The target is a DUF3231 family protein from Bacillaceae.

Target sequence: MEINHKIQLTGSEITSLWTQYQSDSLNLRVNTYMHQHIEEQNDAIRAIFQDAIAISENNLREIESLFNQVHYPIPQGFTEHDVNLDTPKLYSDNLCLKYLHEMTIHGLSAYSVALTVSTCSEMRKFFEDKNS

Starting binder: NELIEEIRDAPDEILDEPRERLKKASSPEEYAEVSVQFIEKVFEKLEKFVEEIQNSPDFGEDAGELLQEITTFLQRIAIIILEFLAFPNQ

A model of the two together, with the target as the first chain:
Amino acid sequence: MEINHKIQLTGSEITSLWTQYQSDSLNLRVNTYMHQHIEEQNDAIRAIFQDAIAISENNLREIESLFNQVHYPIPQGFTEHDVNLDTPKLYSDNLCLKYLHEMTIHGLSAYSVALTVSTCSEMRKFFEDKNS
Amino acid sequence: NELIEEIRDAPDEILDEPRERLKKASSPEEYAEVSVQFIEKVFEKLEKFVEEIQNSPDFGEDAGELLQEITTFLQRIAIIILEFLAFPNQ
């Protein structure tokens, strides 16, 4: 039996990717809801949300590919069932843009969250032992 | 670090009562108004945290831990927004 030696993941790396999958799927659901309610005349705001959605979708596909290669079950994550698609517009376009802006500049873009969670999981466990 | 503890405690301090109010909202207009006011308060708190971090005399030494706590805070906010998106049809 041959194993693909191009990608081998430790338990902590799998946990970090699992956490990244949760974060990217969460961002995807919120940003998809906001995107569908951005007014048609606000082309720039719609485009920014389309880009954020595409980034999250790509990250989810990459993580799924990694899990398939190492034979780890694909996590459920946050799915379309966690959002009621009939929810009316709750937030103005400017509030949606502020939300995405804050998530992005404080390192919560899909890529930034993945790297932060991977590093912080091991550091968090270490500090939790010291703080208890 | 007192700022780290304040950031960690903020979701419980800010979010539990507004979540209860949203469950009791009687009209779509009331629900949207409560939801917006709540999110605006969260952003005001975040702005204060960012200012305190930028003005910290130990910014370089504490920056990683403080950014991690801000990241965790913002993830909790995204989860709460997702909960708001489930309520109108419950």

All structures and outcomes here are computed, so every comparison of binding is a prediction rather than a measurement.

## Variant 1: Y31N, V36I, L85V

Engagement of the target by the Y31N, V36I, L85V variant is predicted to wane sharply, and the starting binder remains the current lead. In that design, binder Y31 rests on target L90, binder V36 on target Y91 and L95, and binder L85 on target Y33, with its backbone hydrogen-bonded to target N84 and T87. The variant has no reliable pose, so we cannot trace the loss to one replacement.

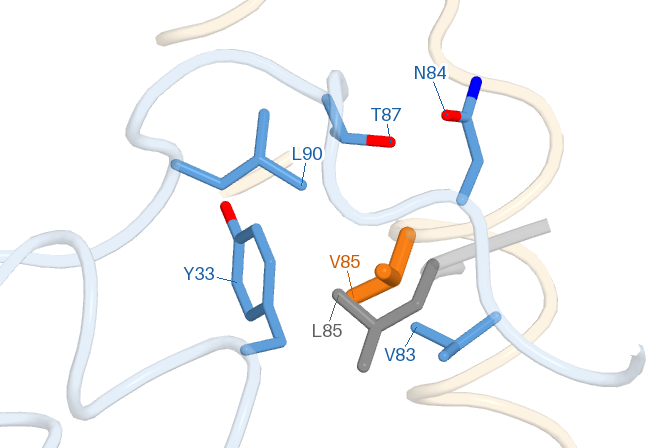
L85V near target Y33, N84 and T87, with the old side chain gray, the new one orange and target residues blue. Dashes in these pictures mark polar contacts in a single prediction; the text counts only contacts that most of the models share.

## Variant 2: I81L

Compared with the current lead, the binder carrying I81L shows a predicted loss of affinity and is set aside. Binder I81, on helix 3, reaches target V30 and Y99, while leucine keeps only Y99. The two side chains differ in branching rather than size, which suggests that shape matters here.

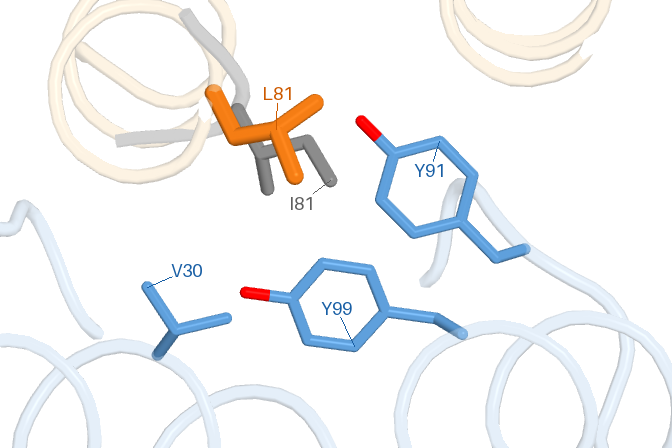
I81L with target V30, Y91 and Y99.

## Variant 3: V50L, L74V

V50L with L74V yields a binder expected to grip the target less firmly, so neither is kept. Binder V50 and L74 both lean on target H106 in the current lead, and L74 also meets target M103. Enlarging one and shortening the other may spoil their shared fit, but no dependable pose shows this.

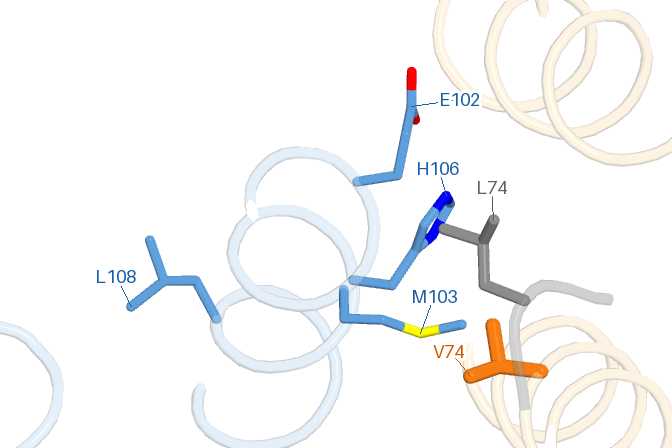
L74V with target E102, M103, H106 and L108.

## Variant 4: I70L

The I70L variant's affinity is estimated to be close to that of the current lead, which stays. Binder I70 packs against target H106, whereas leucine only grazes it. Close packing from this position is apparently dispensable.

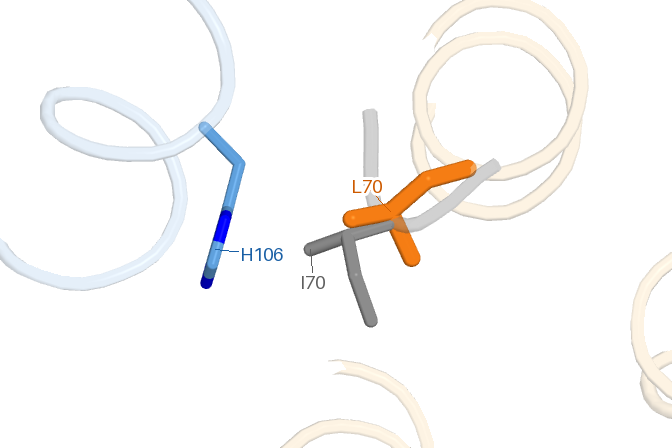
I70L beside target H106.

## Variant 5: I39L, V50E

With I39L and V50E, the modelled complex seems much more tightly bound, and this becomes the current lead. On binder helix 2, L39 covers target Y91 and L95 just as isoleucine did. Binder E50 trades valine's packing on target H106 for a hydrogen bond, although it brings a negative charge close to target E102. A carboxylate suits a histidine partner, but the gain could equally come from a better fit of leucine.

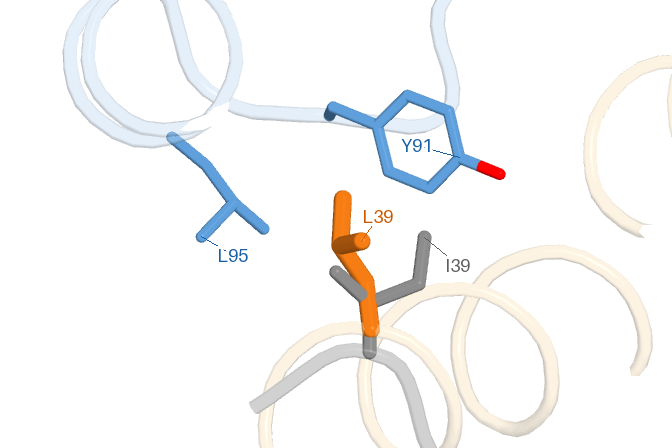
I39L with target Y91 and L95.

## Variant 6: Y31M, L39I, F43Y

The predicted effect of Y31M, L39I and F43Y on complex formation is a large loss, and all are dropped. In the current lead, binder Y31 lies on target L90, binder L39 on target Y91 and L95, and binder F43 across target L95, K98, Y99 and E102. No credible pose emerges. Because isoleucine returns to position 39 in company, this does not separate the replacements of variant 5.

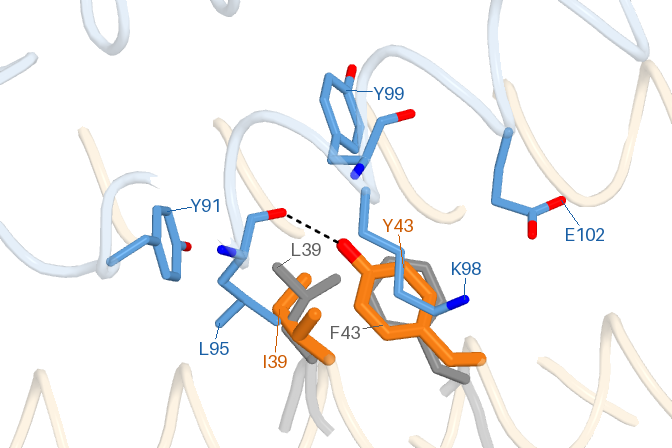
F43Y and L39I with target Y91, L95, K98, Y99 and E102.

## Variant 7: L74I, Q75L, I79F

Engagement by the L74I, Q75L, I79F variant is computed to fall steeply, leaving the current lead in place. Binder I74 keeps target M103 and H106 but loses E102. Binder Q75 only brushed target S23 and L26, while leucine packs on target L108 and M123. Binder F79 retains target F78 and exchanges L26 for F127. Helix 3 may sit less well with these new partners, and a new salt bridge from binder E47 to target K98 does not compensate.

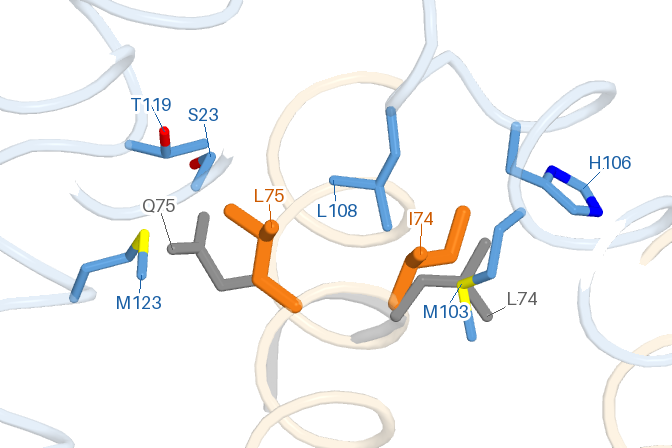
Q75L and L74I near target M103, H106, L108 and M123, with the old binder laid onto the new pose.

## Variant 8: Q75V

Against the current lead, the binder carrying Q75V loses predicted affinity and is not kept. Glutamine's light contact with target S23 goes, and valine merely skims target L26. Hydrogen bonds also disappear from binder S35 to target Y91 and from binder T71 to the backbone of target H106. The cost may therefore lie in how the whole binder settles.

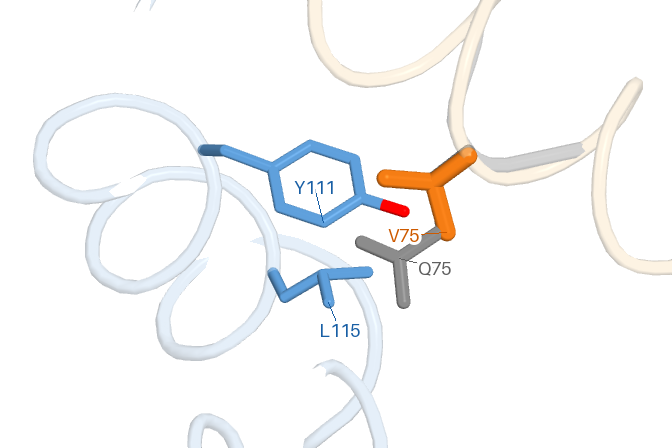
Q75V with target Y111 and L115, the old binder laid onto the new pose.

## Variant 9: L39V, F43Y

L39V with F43Y gives a binder predicted to hold the target far less firmly, so the current lead stands. Binder V39 still reaches target Y91 and L95. Binder Y43 keeps target L95 and K98 but gives up Y99 and E102, and binder T71 again loses its bond to target H106. The added hydroxyl may prevent the ring from seating, though the smaller valine could contribute.

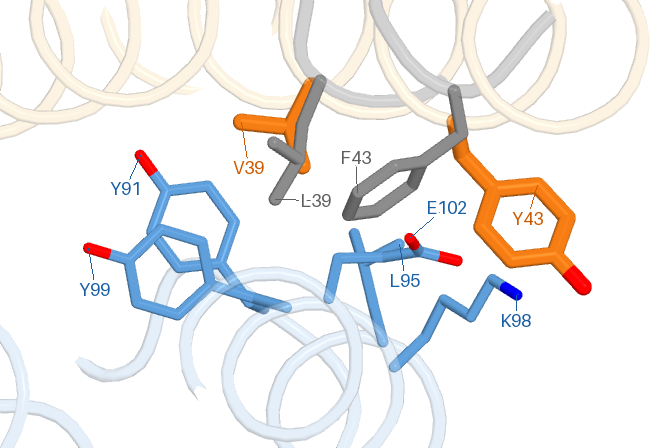
F43Y and L39V with target Y91, L95, K98, Y99 and E102.

## Variant 10: Q75L, F84L

The affinity of the Q75L, F84L variant is estimated to be far below that of the current lead, and it is discarded. Binder L75 packs on target S23, while binder position 84 stays at the fringe of target Y91. The hydrogen bonds lost with Q75V go again, as does binder I79's packing on target L26. Every hydrophobic replacement of Q75 has accompanied a loss, hinting that a polar side chain suits it, although only valine was tried alone.

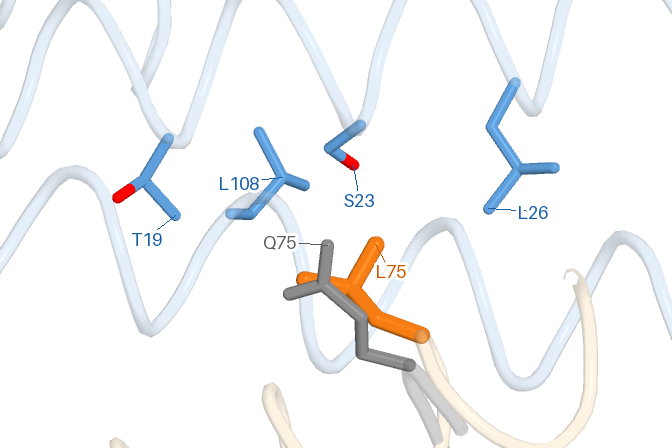
Q75L with target T19, S23, L26 and L108.

## Variant 11: A86N

With A86N, the complex seems more tightly bound in the prediction, making this the current lead. Binder A86 hardly reached target D82 and N84. Asparagine hydrogen-bonds to the backbone of target D82 and packs on target V83, which binder L85 now also touches. A short amide is well suited to exposed backbone, and this plausibly outweighs binder I81's lost contact with target V30.

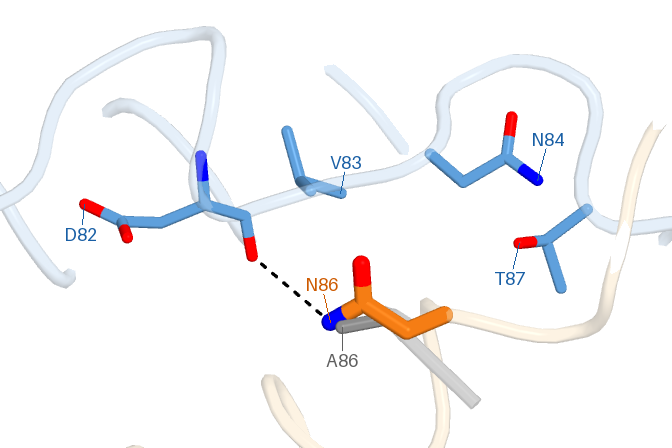
A86N with target D82, V83, N84 and T87.

## Variant 12: F43V, L82A

F43V with L82A makes essentially no difference to predicted complex formation, and the current lead is retained. Binder V43 holds target K98 and Y99 but releases L95 and E102. Binder L82 nestled among target L26, V30, F78, D82 and V83, a patch that alanine scarcely reaches. Binder E50 also loses its bond to target H106. New packing, of binder L39 on target Y99 and binder E40 on target L95, may offset these surprisingly well-tolerated losses.

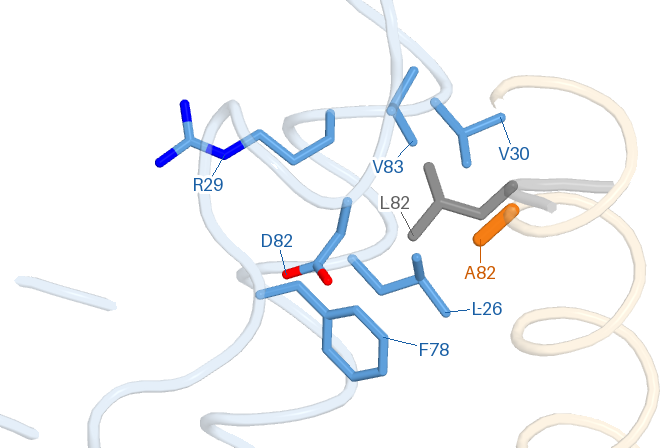
L82A with target L26, V30, F78, D82 and V83.

## Variant 13: Y31F, S35W, N86L

Engagement by the Y31F, S35W, N86L variant is expected to drop markedly, and none is carried forward. In the current lead, binder Y31 and S35 pack on target L90 and Y91 respectively. Tryptophan may crowd that spot, and leucine's side chain cannot reproduce binder N86's bond to target D82. Without a trustworthy pose, both ideas remain conjecture.

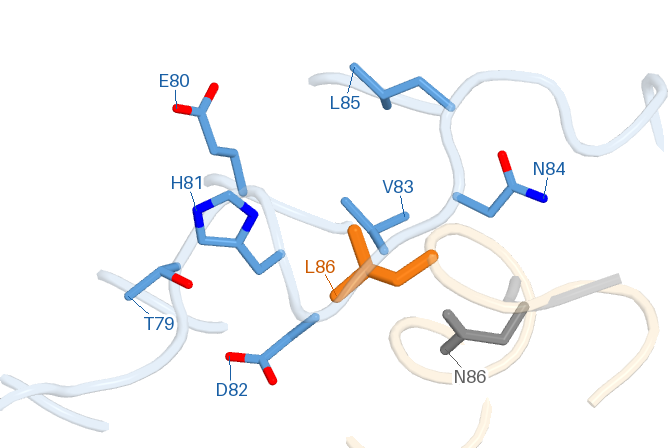
N86L near target D82, V83 and N84, with the variant laid onto the earlier design's pose.

## Variant 14: F43Y, F84Y

Relative to the current lead, the binder carrying F43Y and F84Y shows a large loss of computed affinity and is dropped. Binder Y43 hydrogen-bonds to the backbone of target L95 and Y99 but leaves E102. Binder position 84 stays peripheral, moving from target L90 and Y91 to T87 and L90. Binder E47 gains a salt bridge to target K98. Since valine at 43 was tolerated, the recurring problem may be tyrosine's extra length or polarity, though F43Y never appears alone.

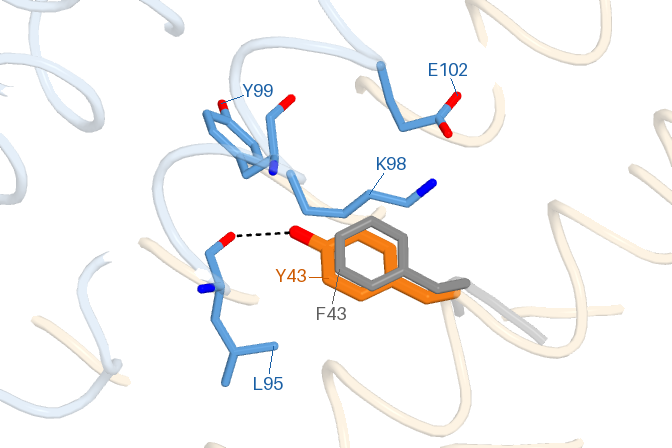
F43Y with target L95, K98, Y99 and E102.

## Variant 15: L39K, A78L, L85F

L39K, A78L and L85F yield a binder predicted to grip much less firmly, so the current lead holds. Lysine puts a charge where binder L39 covered target Y91 and L95. The other replacements add bulk where binder A78 meets target L26 and binder L85 meets target Y33 and V83. Any of these could be costly, and no reliable pose distinguishes them.

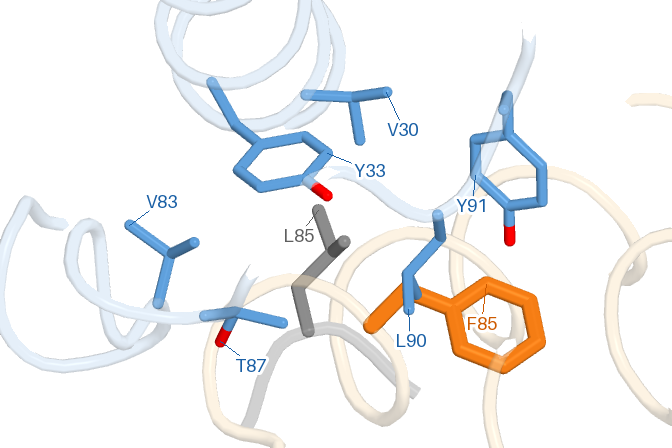
L85F near target Y33, V83 and T87, with the variant laid onto the earlier design's pose.

## Variant 16: Y31L

The Y31L variant's affinity is estimated to be about that of the current lead, and tyrosine stays. Leucine packs on target L90 as tyrosine did, suggesting that the contact needs no aromatic ring. Binder I81 regains target V30 while binder N86 loses its bond to target D82, so that bond may be only part of asparagine's value.

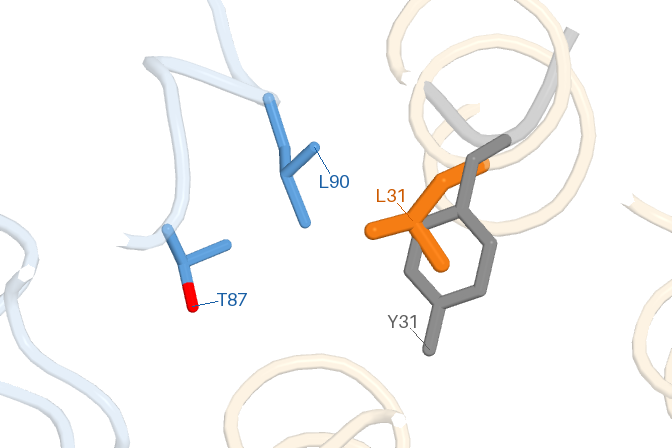
Y31L with target T87 and L90.

## Variant 17: S35M, A78Y

With S35M and A78Y, the modelled complex seems far more loosely bound, and neither is adopted. Binder M35 extends from target Y91 to Y99. Binder Y78 reaches beyond target L26 to pack on S23, F78 and H106, hydrogen-bonding to S23 and H106. But the pose shifts, pulling binder L39 off target Y91 and L95 and binder F43 off L95. The added bulk probably wins its contacts by displacing helix 2.

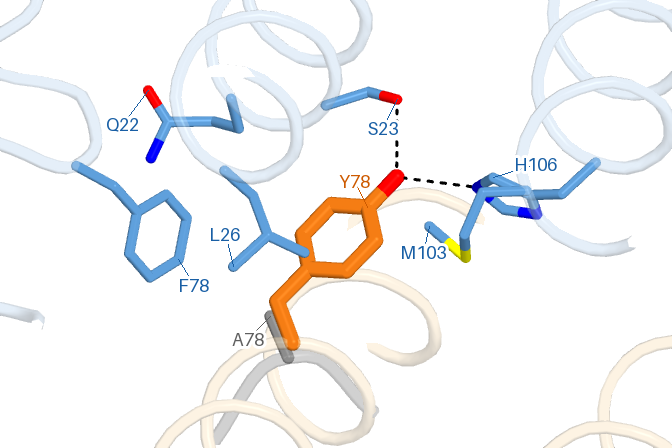
A78Y near target S23, L26, F78 and H106, with the old binder laid onto the new pose.

## Variant 18: V36E, L85I, P88Y

The predicted effect of V36E, L85I and P88Y on complex formation is a gain, and this becomes the current lead. Binder E36 keeps valine's contact with target L95 and exchanges packing on Y91 for a hydrogen bond to S92. Binder I85 keeps target Y33 and the backbone bond to T87, now packing on T87 too, but loses V83 and the bond to N84. In the binder's terminal loop, proline had no steady partner, whereas Y88 lies on target T87 and P88. Wider coverage of this target loop may explain the gain, though no replacement is isolated.

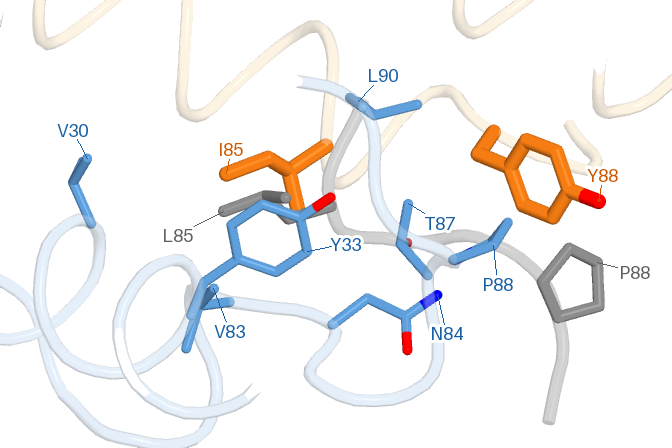
L85I and P88Y with target Y33, N84, T87 and P88.

## The final design

The best design carries V36E, I39L, V50E, L85I, A86N and P88Y. Its interface is confidently modelled, and it is predicted to bind far better than the starting binder.

Final sequence: NELIEEIRDAPDEILDEPRERLKKASSPEEYAEVSEQFLEKVFEKLEKFEEEIQNSPDFGEDAGELLQEITTFLQRIAIIILEFINFYNQ

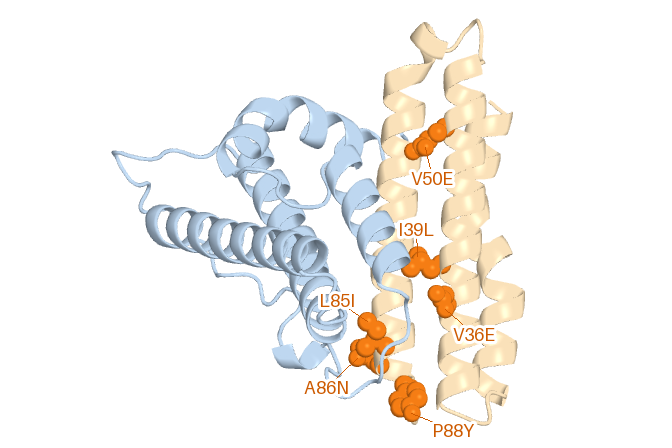
The whole final complex, with the target pale blue, the binder pale orange and side chains that differ from the start as orange spheres.

## What the target wants

The predictions favor a largely hydrophobic face on binder helices 2 and 3. Binder L39 covers target Y91, F43 spans target L95 to E102, L74 meets target M103 and H106, and A78, I79 and I81 line the patch around target L26 and Y99. Isoleucine is preferred to leucine at binder 81, while leucine is tolerated at 31 and 70, as is shrinking 43 and 82 together.

The favored additions lie mostly along the target loop from V83 to S92. Binder N86, which bonds to target backbone, has the clearest support, with E36, I85 and Y88 supported as a group. Binder E50 shares its credit with L39, and in the final model it remains near target E102 without its bond to H106.

The predictions argue against valine at binder 75. From combined replacements only, they also caution against leucine there, tyrosine at 43, lysine at 39, β-branching at 74 and bulk at 35 or 78. New contacts appear to help little when they unseat the existing ones.